The target is an amidohydrolase from Desulfovibrionaceae.

Target sequence: MRIIDTRFRPGTPDTFRGILSNPLYKSFSETTNFAARPTASLDEEVAMLRGLGVTRAVVTGRDIASTEDVMSTNPGMLESVARYPDFFIGLYGVDPHPLMKSLRALRAEIGNGVRGISVDPAMSRLSAGDPKYYPFYALCCEENLCAAITTGCSVGMPGVTLEQHAPWHIDRVAADFPDLKIIISHGGYPWITETMGVALRHANVYMDFSACLRLPQFMQYVEAANGALMNKILFASAHPFTHIRDTLKLYEEMPLSGEARERIMYANAARLFGVEEV

Starting minibinder: MEELKGLSPKLKKIIKELLKEAKKKAPDKKIKVELWVDRGKSQIFIIYPAKNLADVLILLKFNKKTEDYKVFSN

In silico complex, binder last:
């Protein structure tokens, strides 16, 4: 089966150092013993992905420097896309607080394998609907780029609330930018039904449920994937936070129909990014 | 402002009204108007304080053909 992974980061030493040094991931890193996990070179990661049937992977940048004083991961994303331009698709990580500095930096990279943006509203202490994001969304519409919007309650940090992940912020963005392709990353957990409602009512909204696997009520996403959301759900490993082999094992165990599985694992993303035949 | 040269009379009027709104919100700051996207029939302007993080931000999307527009602000 052909696979497109829509939320990936190469499990290199640099990626691990970035995760281990990020205060928002301290609890995750300690509880999962993340520092003890093996790393790999970029070339080894690509070989592994190809061996698993992955034909393309979307590398997700992150820039939260204004709020957490950590380095942007955009350079690593750009290096990955530059080294494997026929395999990787880049999402540029957005820190909205510098505004025009960030906007100009994004514009400069659009021709370098960047096919969208990644925003982390809660980590930037904003909602997805904050006006600081709107110039980025407007540029994406005009340049035919998608926006991946990080949601989910699995990341704890002081001053971050579930309200910041609420699906009505994304509903507003989708309504204000009907030409913007939006990916709701991590299913909007815990607002399962509400987030699915946003994806259903907007032609331009997709979602994944990575990082939501095995959480309470997760089967509601799976049921929707077999029906009303069959054309809206994207496979996303969240590698290396969860190793892609572990994510694939969970997907193999899901009671997905053969039709839903083909669309979720490949065809939906192929259409979204305009790559390979659906 | 130089950014206004060559713009339609309706667009100039809209920008001037948005500048008044921005100045009310940030009376002691210089407000900048920047043409951010100019593609096809669409023009997108950002109106913001030139020396600060975006405490006041107005985005104007203007259609050159229809002269329809939409405004988003904090």
């Amino acid at each position: 089966m052909r696979i497109i992974d829509t939320r990936f980061r190469p499990g290199t030493p640099d990626t691990f150092r970035g995760i281990l040094s990020n205060p928002l991931y301290k609890s995750f890193s300690e509880t999962t013993n993340f520092a003890a996990r093996p790393t790999a070179s970029l070339d080894e990661e690509v070989a592994m992905l190809r061996g698993l049937g992955v034909t393309r992977a979307v590398v997700t940048g992150r820039d939260i420097a204004s709020t957490e004083d950590v380095m942007s991961t955009n350079p690593g994303m750009l290096e990955s896309v530059a080294r494997y331009p026929d395999f990787f698709i880049g999402l540029y990580g957005v820190d909205p607080h510098p505004l025009m500095k960030s906007l100009r930096a994004l514009r400069a990279e659009i021709g370098n394998g960047v096919r969208g943006i990644s925003v982390d509203p809660a980590m930037s202490r904003l909602s997805a609907g904050d006006p600081k994001y709107y110039p980025f969304y407007a540029l994406c519409c005009e340049e035919n780029l998608c926006a991946a919007i990080t949601t989910g309650c699995s990341v704890g940090m002081p001053g971050v609330t579930l309200e910041q992940h609420a699906p009505w912020h994304i509903d507003r963005v989708a309504a204000d930018f009907p030409d913007l392709k939006i990916i709701i990353s991590h299913g909007g957990y815990p607002w399962i039904t509400e987030t699915m409602g946003v994806a259903l009512r907007h032609a331009n909204v997709y979602m994944d449920f990575s990082a939501c696997l095995r959480l309470p009520q997760f089967m509601q996403y799976v049921e929707a994937a077999n029906g009303a959301l069959m054309n809206k759900i994207l496979f996303a490993s969240a590698h290396p936070f969860t190793h892609i082999r572990d994510t694939l094992k969970l997907y193999e165990e899901m009671p997905l129909s053969g039709e839903a599985r083909e669309r979720i694992m490949y065809a939906n993303a192929a259409r979204l990014f305009g790559v390979e035949e659906v | 402002m130089e950014e206004l040269k060559g713009l339609s009379p309706k667009l100039k009027k809209i920008i001037k009204e948005l500048l008044k709104e921005a100045k009310k919100k940030a009376p002691d700051k210089k407000i900048k108007v920047e043409l951010w996207v100019d593609r096809g029939k669409s023009q997108i302007f950002i109106i913001y304080p030139a020396k600060n993080l975006a405490d006041v931000l107005i985005l104007l999307k203007f259609n050159k053909k229809t002269e329809d527009y939409k405004v988003f602000s904090n």

All structures and binding effects described here were inferred by computation, and none was observed in an experiment.

## Step 1: V56P

The substitution V56P replaced a binder loop valine that had no lasting contact with the target. Predicted binding improved, and the variant became the reference.

The proline made no lasting contact either, but nearby binder residues did: N52 now packed against target M100, and A54 against target K132. Proline restricts the backbone, so it may have held the loop in a shape that presented its neighbours better.

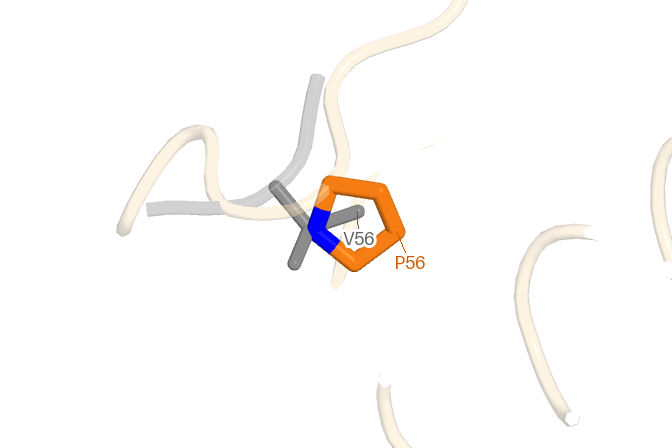
V56P, with no target residue close enough to draw; close-ups show the old side chain in gray, the new one in orange and target residues in blue. The close-ups each come from a single predicted structure, whose polar contacts are dashed; the text goes by what most predictions agree on, which may be fewer bonds.

## Step 2: E34Y and K61G

Binder E34, on the first strand, formed a salt bridge with target R104, while K61, on the third, only grazed target E142. Changing them to tyrosine and glycine greatly reduced predicted binding, and neither was kept.

The variant could not be placed on the target with confidence. Both substitutions removed a charge complementary to the nearby surface, and glycine can also destabilize a strand. Their separate costs are unknown.

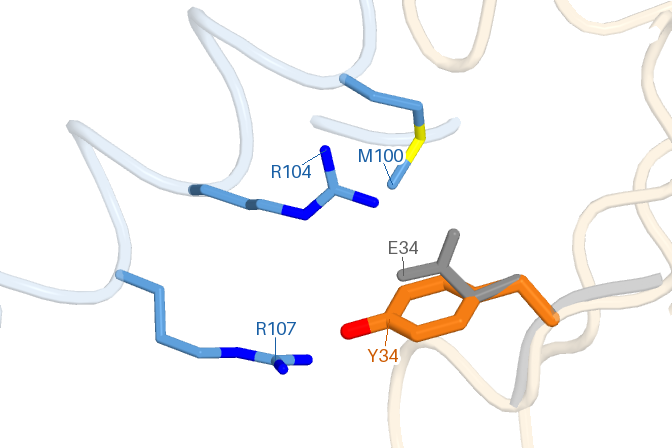
E34Y, with the variant laid onto the earlier design's pose beside target M100, R104 and R107.

## Step 3: K61R

Binder K61, with its marginal contact to target E142, was changed to arginine. This improved predicted binding, and R61 was carried forward.

The arginine packed against target C141 and formed salt bridges with both E142 and D179, although binder R39 stopped packing on E142. The charge was the same as before, so the gain probably came from arginine's longer reach and broad guanidinium group, which can engage neighbouring carboxylates together.

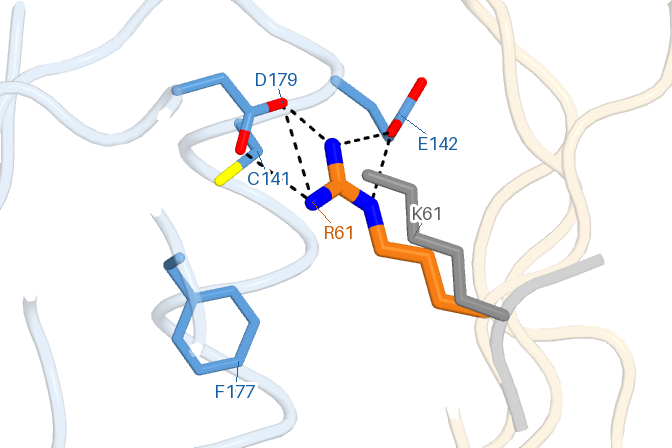
K61R beside target C141, E142, F177 and D179.

## Step 4: L57E

In the binder loop, L57 rested against target L99 and P131. With glutamate in its place, predicted binding was sharply reduced, so the leucine stayed.

No reliable bound structure emerged. The likely explanation is that a carboxylate could neither replace leucine's packing on these nonpolar residues nor recover the cost of shedding water there.

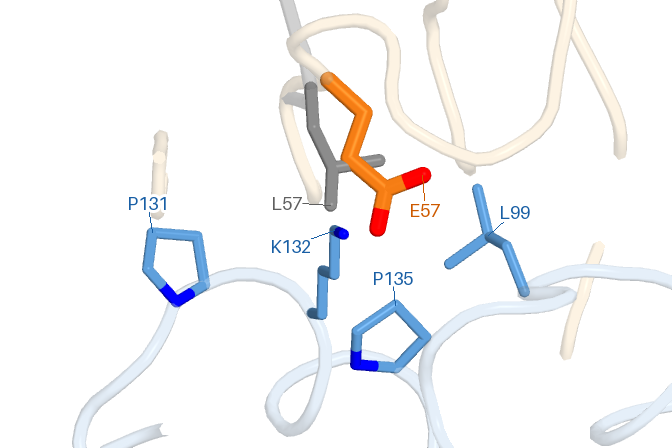
L57E, with the variant laid onto the earlier design's pose beside target L99, P131, K132 and P135.

## Step 5: R39K and I44V

On the binder's first strand, R39 packed and formed a salt bridge with target E143; on the second, I44 touched target A138 and E142. The pair R39K and I44V improved predicted binding and entered the reference.

Lysine preserved both interactions with E143. The smaller valine kept E142 but gave up A138, while binder L59 and R61 each gained contact with target F177. Less bulk may have let the sheet settle closer to that residue, though neither substitution can be credited alone.

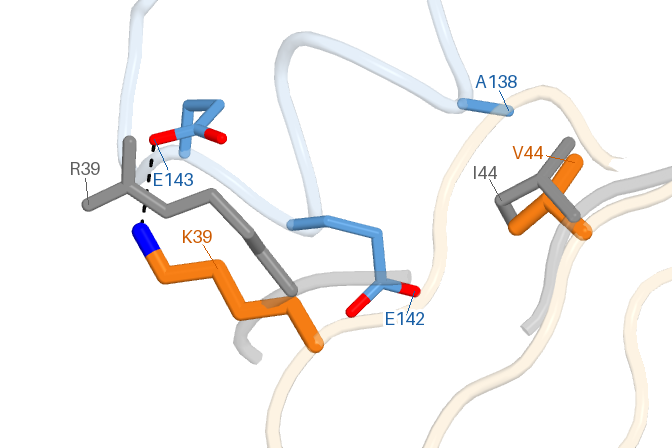
R39K and I44V beside target A138, E142 and E143.

## Step 6: K51S, L53D and L59V

In the binder loop, K51 had no persistent target contact and L53 lay against target P98 and L99. On the third strand, L59 touched target Y134, P135, A138 and F177. Predicted binding improved when they became serine, aspartate and valine, and this variant took over as the reference.

S51 stayed off the target, D53 only brushed target K132, and V59 retained just Y134 and P135. However, binder N52 gained a hydrogen bond to the target P98 backbone and packing on L99, and binder L57 reached target P135. Binder W36 lost its hydrogen bond to the P135 backbone. A better-seated loop, or valine's preference for strands, may have outweighed the losses, but the contributions were not separated.

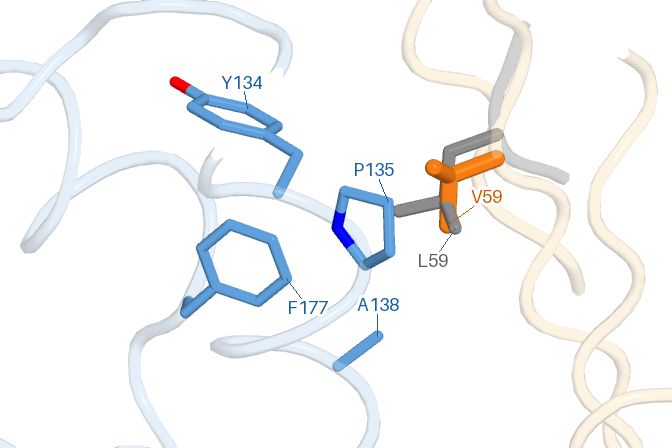
L59V beside target Y134, P135, A138 and F177.

## Step 7: K39V and F72Y

Binder K39 held the salt bridge to target E143, and F72, on the fourth strand, packed against target Y134, D176 and F177. Substituting valine and tyrosine brought a large reduction in predicted binding, and the reference stood.

Y72 kept those partners and added a hydrogen bond to the D176 backbone, but V39 barely reached E142 and E143. Binder V44 lost target E142, and N52 lost P98 and L99. Binder E34 gained target M100, and D55 touched K132 while approaching the like-charged target D130. Losing the salt bridge is a plausible cause, although the tyrosine may also have contributed.

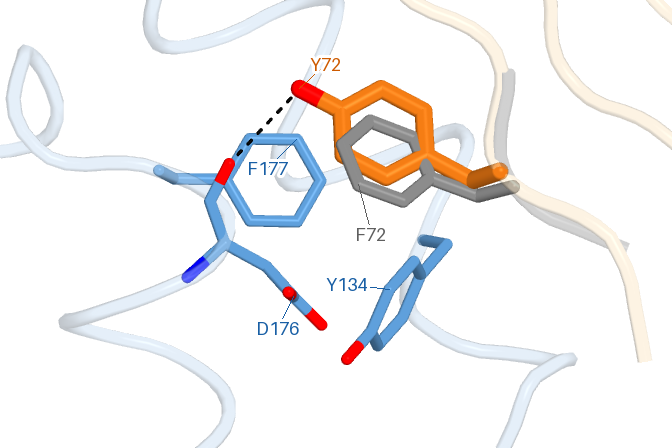
F72Y beside target Y134, D176 and F177.

## Step 8: G40K

G40 sat in the loop after the binder's first strand, without a stable target contact. Lysine there left predicted binding greatly reduced, and the glycine was retained.

K40 found no steady partner. Binder V44 gained target A138, but N52 lost P98 and L99, and A54 lost K132. Contacts at position 40 do not explain this. Glycine may permit a turn geometry that lysine strains, with consequences across the interface.

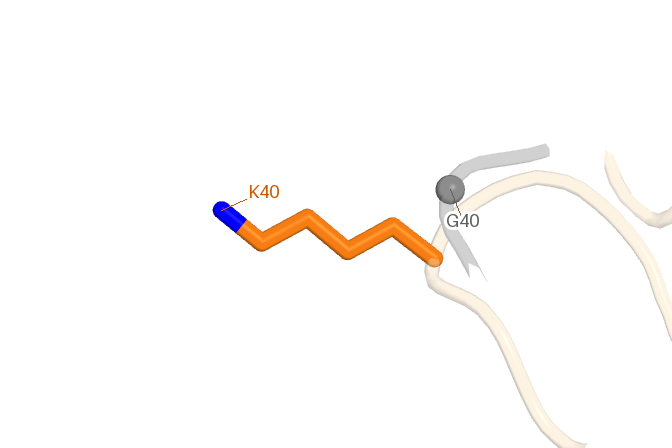
G40K, with no target residue close enough to draw.

## Step 9: E34Y, A54E and F72N

This step changed binder E34, paired with target R104; A54, packed on target K132; and F72, set against target Y134, D176 and F177. Predicted binding was reduced by a wide margin, and all three substitutions were dropped.

Y34 traded the salt bridge for packing on target M100, E54 made a backbone hydrogen bond with K132, and N72 reached only Y134. Binder W36 regained its bond to the target P135 backbone but lost M100 and R104, and I46 also lost M100. The new polar contacts apparently could not offset the missing charge pair and aromatic packing.

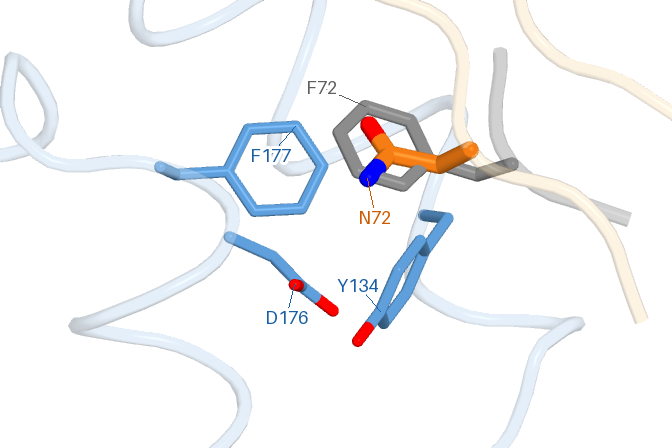
F72N beside target Y134, D176 and F177.

## Step 10: K39V, V44L and F72Y

Here V44L joined the substitutions of step 7. In the reference, binder V44 touched target E142, K39 paired with E143, and F72 lay on Y134, D176 and F177. The result was a steep reduction in predicted binding, so the reference was kept.

The binder shifted on the target. V39 made no steady contact, L44 spread over target A138, L139 and E142, and Y72 exchanged D176 for A138. Binder V37 reached target E143, and D55 and P56 met L99, but I46 lost P135 and N52 lost P98 and L99. The bulkier leucine may have displaced a sheet that no longer had the lysine's salt bridge.

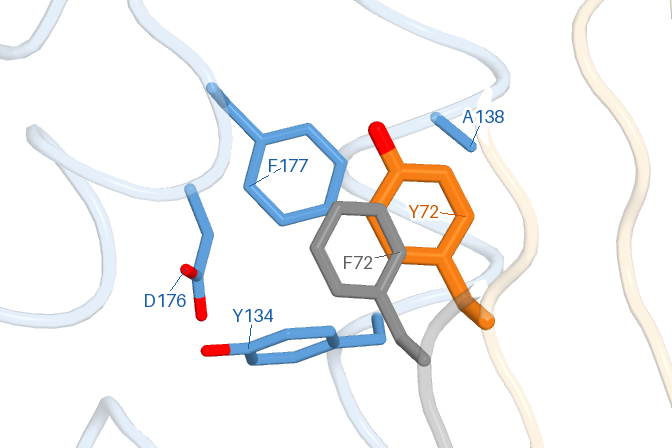
F72Y beside target Y134, A138, D176 and F177.

## Step 11: K39V, G40K and F72Y

These substitutions altered binder K39, the partner of target E143; the non-contacting G40; and F72, which covered target Y134, D176 and F177. Predicted binding was again much reduced, and none was adopted.

Y72 kept its packing and bonded to the D176 backbone, V39 only skimmed E142 and E143, and K40 held nothing. Moving the lysine along by one residue thus failed to restore the salt bridge. The binder's N52 and A54 contacts weakened as in step 8, consistent with a cost from replacing glycine.

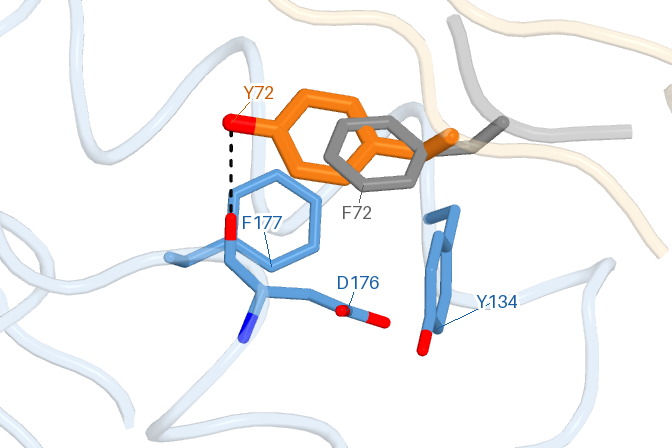
F72Y beside target Y134, D176 and F177.

## Step 12: V44L

Binder V44, which packed on target E142, was changed to leucine on its own. That was enough to reduce predicted binding greatly, and valine remained.

L44 touched more of the target, covering A138, L139 and E142, and binder V37 gained E143. Yet binder I46 lost target P135, and N52 lost P98 and L99. Leucine probably propped the sheet away from its better fit, an interpretation that agrees with the gain when isoleucine gave way to valine in step 5.

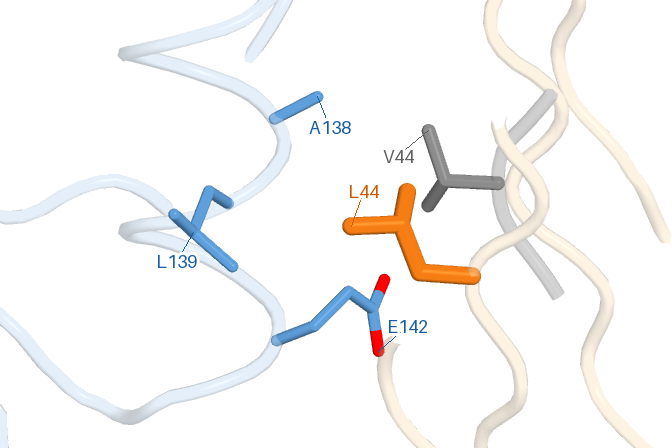
V44L beside target A138, L139 and E142.

## Step 13: G40K and F72Y

With binder K39 intact, lysine replaced the non-contacting G40 and tyrosine replaced F72, which lay against target Y134, D176 and F177. A large reduction in predicted binding followed, and the pair was set aside.

The binding geometry was too uncertain to assign contacts. Since G40K had been costly alone, this result says little about tyrosine itself.

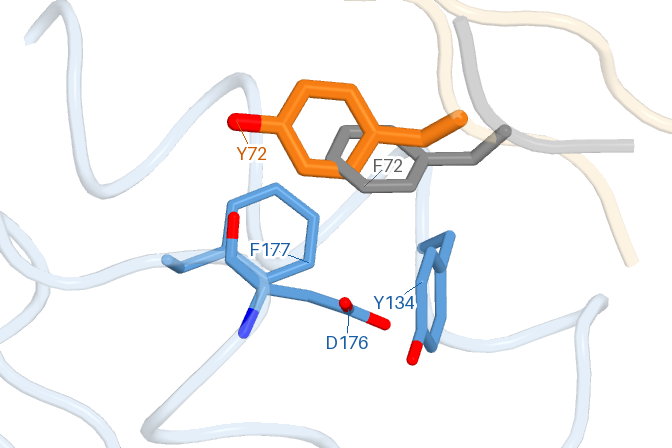
F72Y, with the variant laid onto the earlier design's pose beside target Y134, D176 and F177.

## Step 14: G40K and V44L

This step combined substitutions at binder G40, clear of the target, and V44, against target E142. Predicted binding was reduced, though less severely than with either alone, and the reference did not change.

K40 still had no steady partner, and L44 packed on target L139 and E142. Binder V37 gained target E143, K39 bonded to the E142 backbone, and L57 reached M100. These may have partly compensated as I46 again lost P135 and N52 lost P98 and L99.

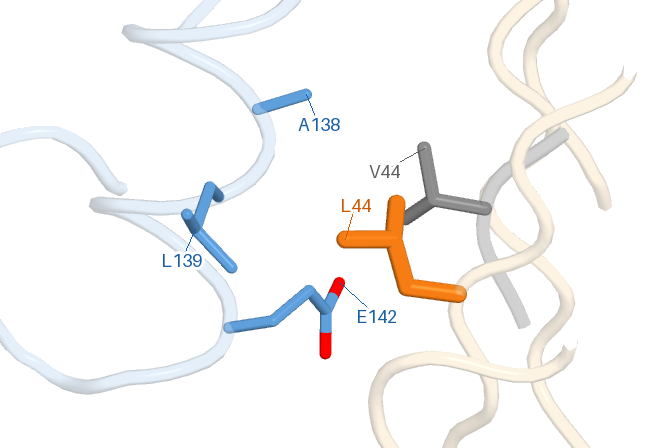
V44L beside target A138, L139 and E142.

## What the predictions favor

The best design was the reference from step 6, carrying R39K, I44V, K51S, L53D, V56P, L59V and K61R. Its predicted binding was greatly improved over the start, and its modelled interface was confident.

Final sequence: MEELKGLSPKLKKIIKELLKEAKKKAPDKKIKVELWVDKGKSQVFIIYPASNDADPLIVLRFNKKTEDYKVFSN

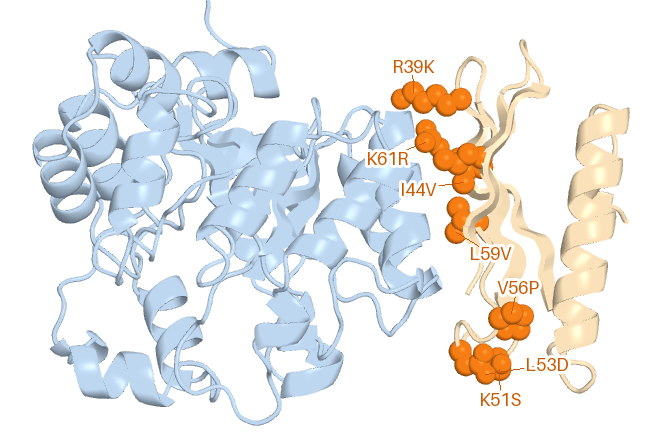
The final complex, with the target in pale blue, the binder in pale orange and side chains that differ from the start as orange spheres.

The predictions favor a binder sheet with nonpolar side chains over the target's helices and complementary charges around them. Binder W36 covered target M100, L103, R104, R107 and L139, with I46 and Y48 also on M100; these positions were never varied. Nonpolar L57 suited target L99, P131 and P135, V59 sat on Y134 and P135, and aromatic F72 covered Y134, D176 and F177.

Among the charges, arginine at binder position 61 had the clearest support, bridging target E142 and D179. A basic residue at 39 for target E143 and glutamate at 34 for target R104 also appear worth keeping, though they were only changed alongside other positions.

Shape mattered too. The models favor a compact valine at binder position 44, glycine at 40 and proline at 56, with N52 able to reach the target P98 backbone, a bond missing from many of the poorer variants. They argue against glutamate at 57, lysine at 40 and leucine at 44, whose extra local contacts came at the expense of the fit elsewhere. Tyrosine at 72 appeared only in variants with reduced predicted binding, but was never tested alone.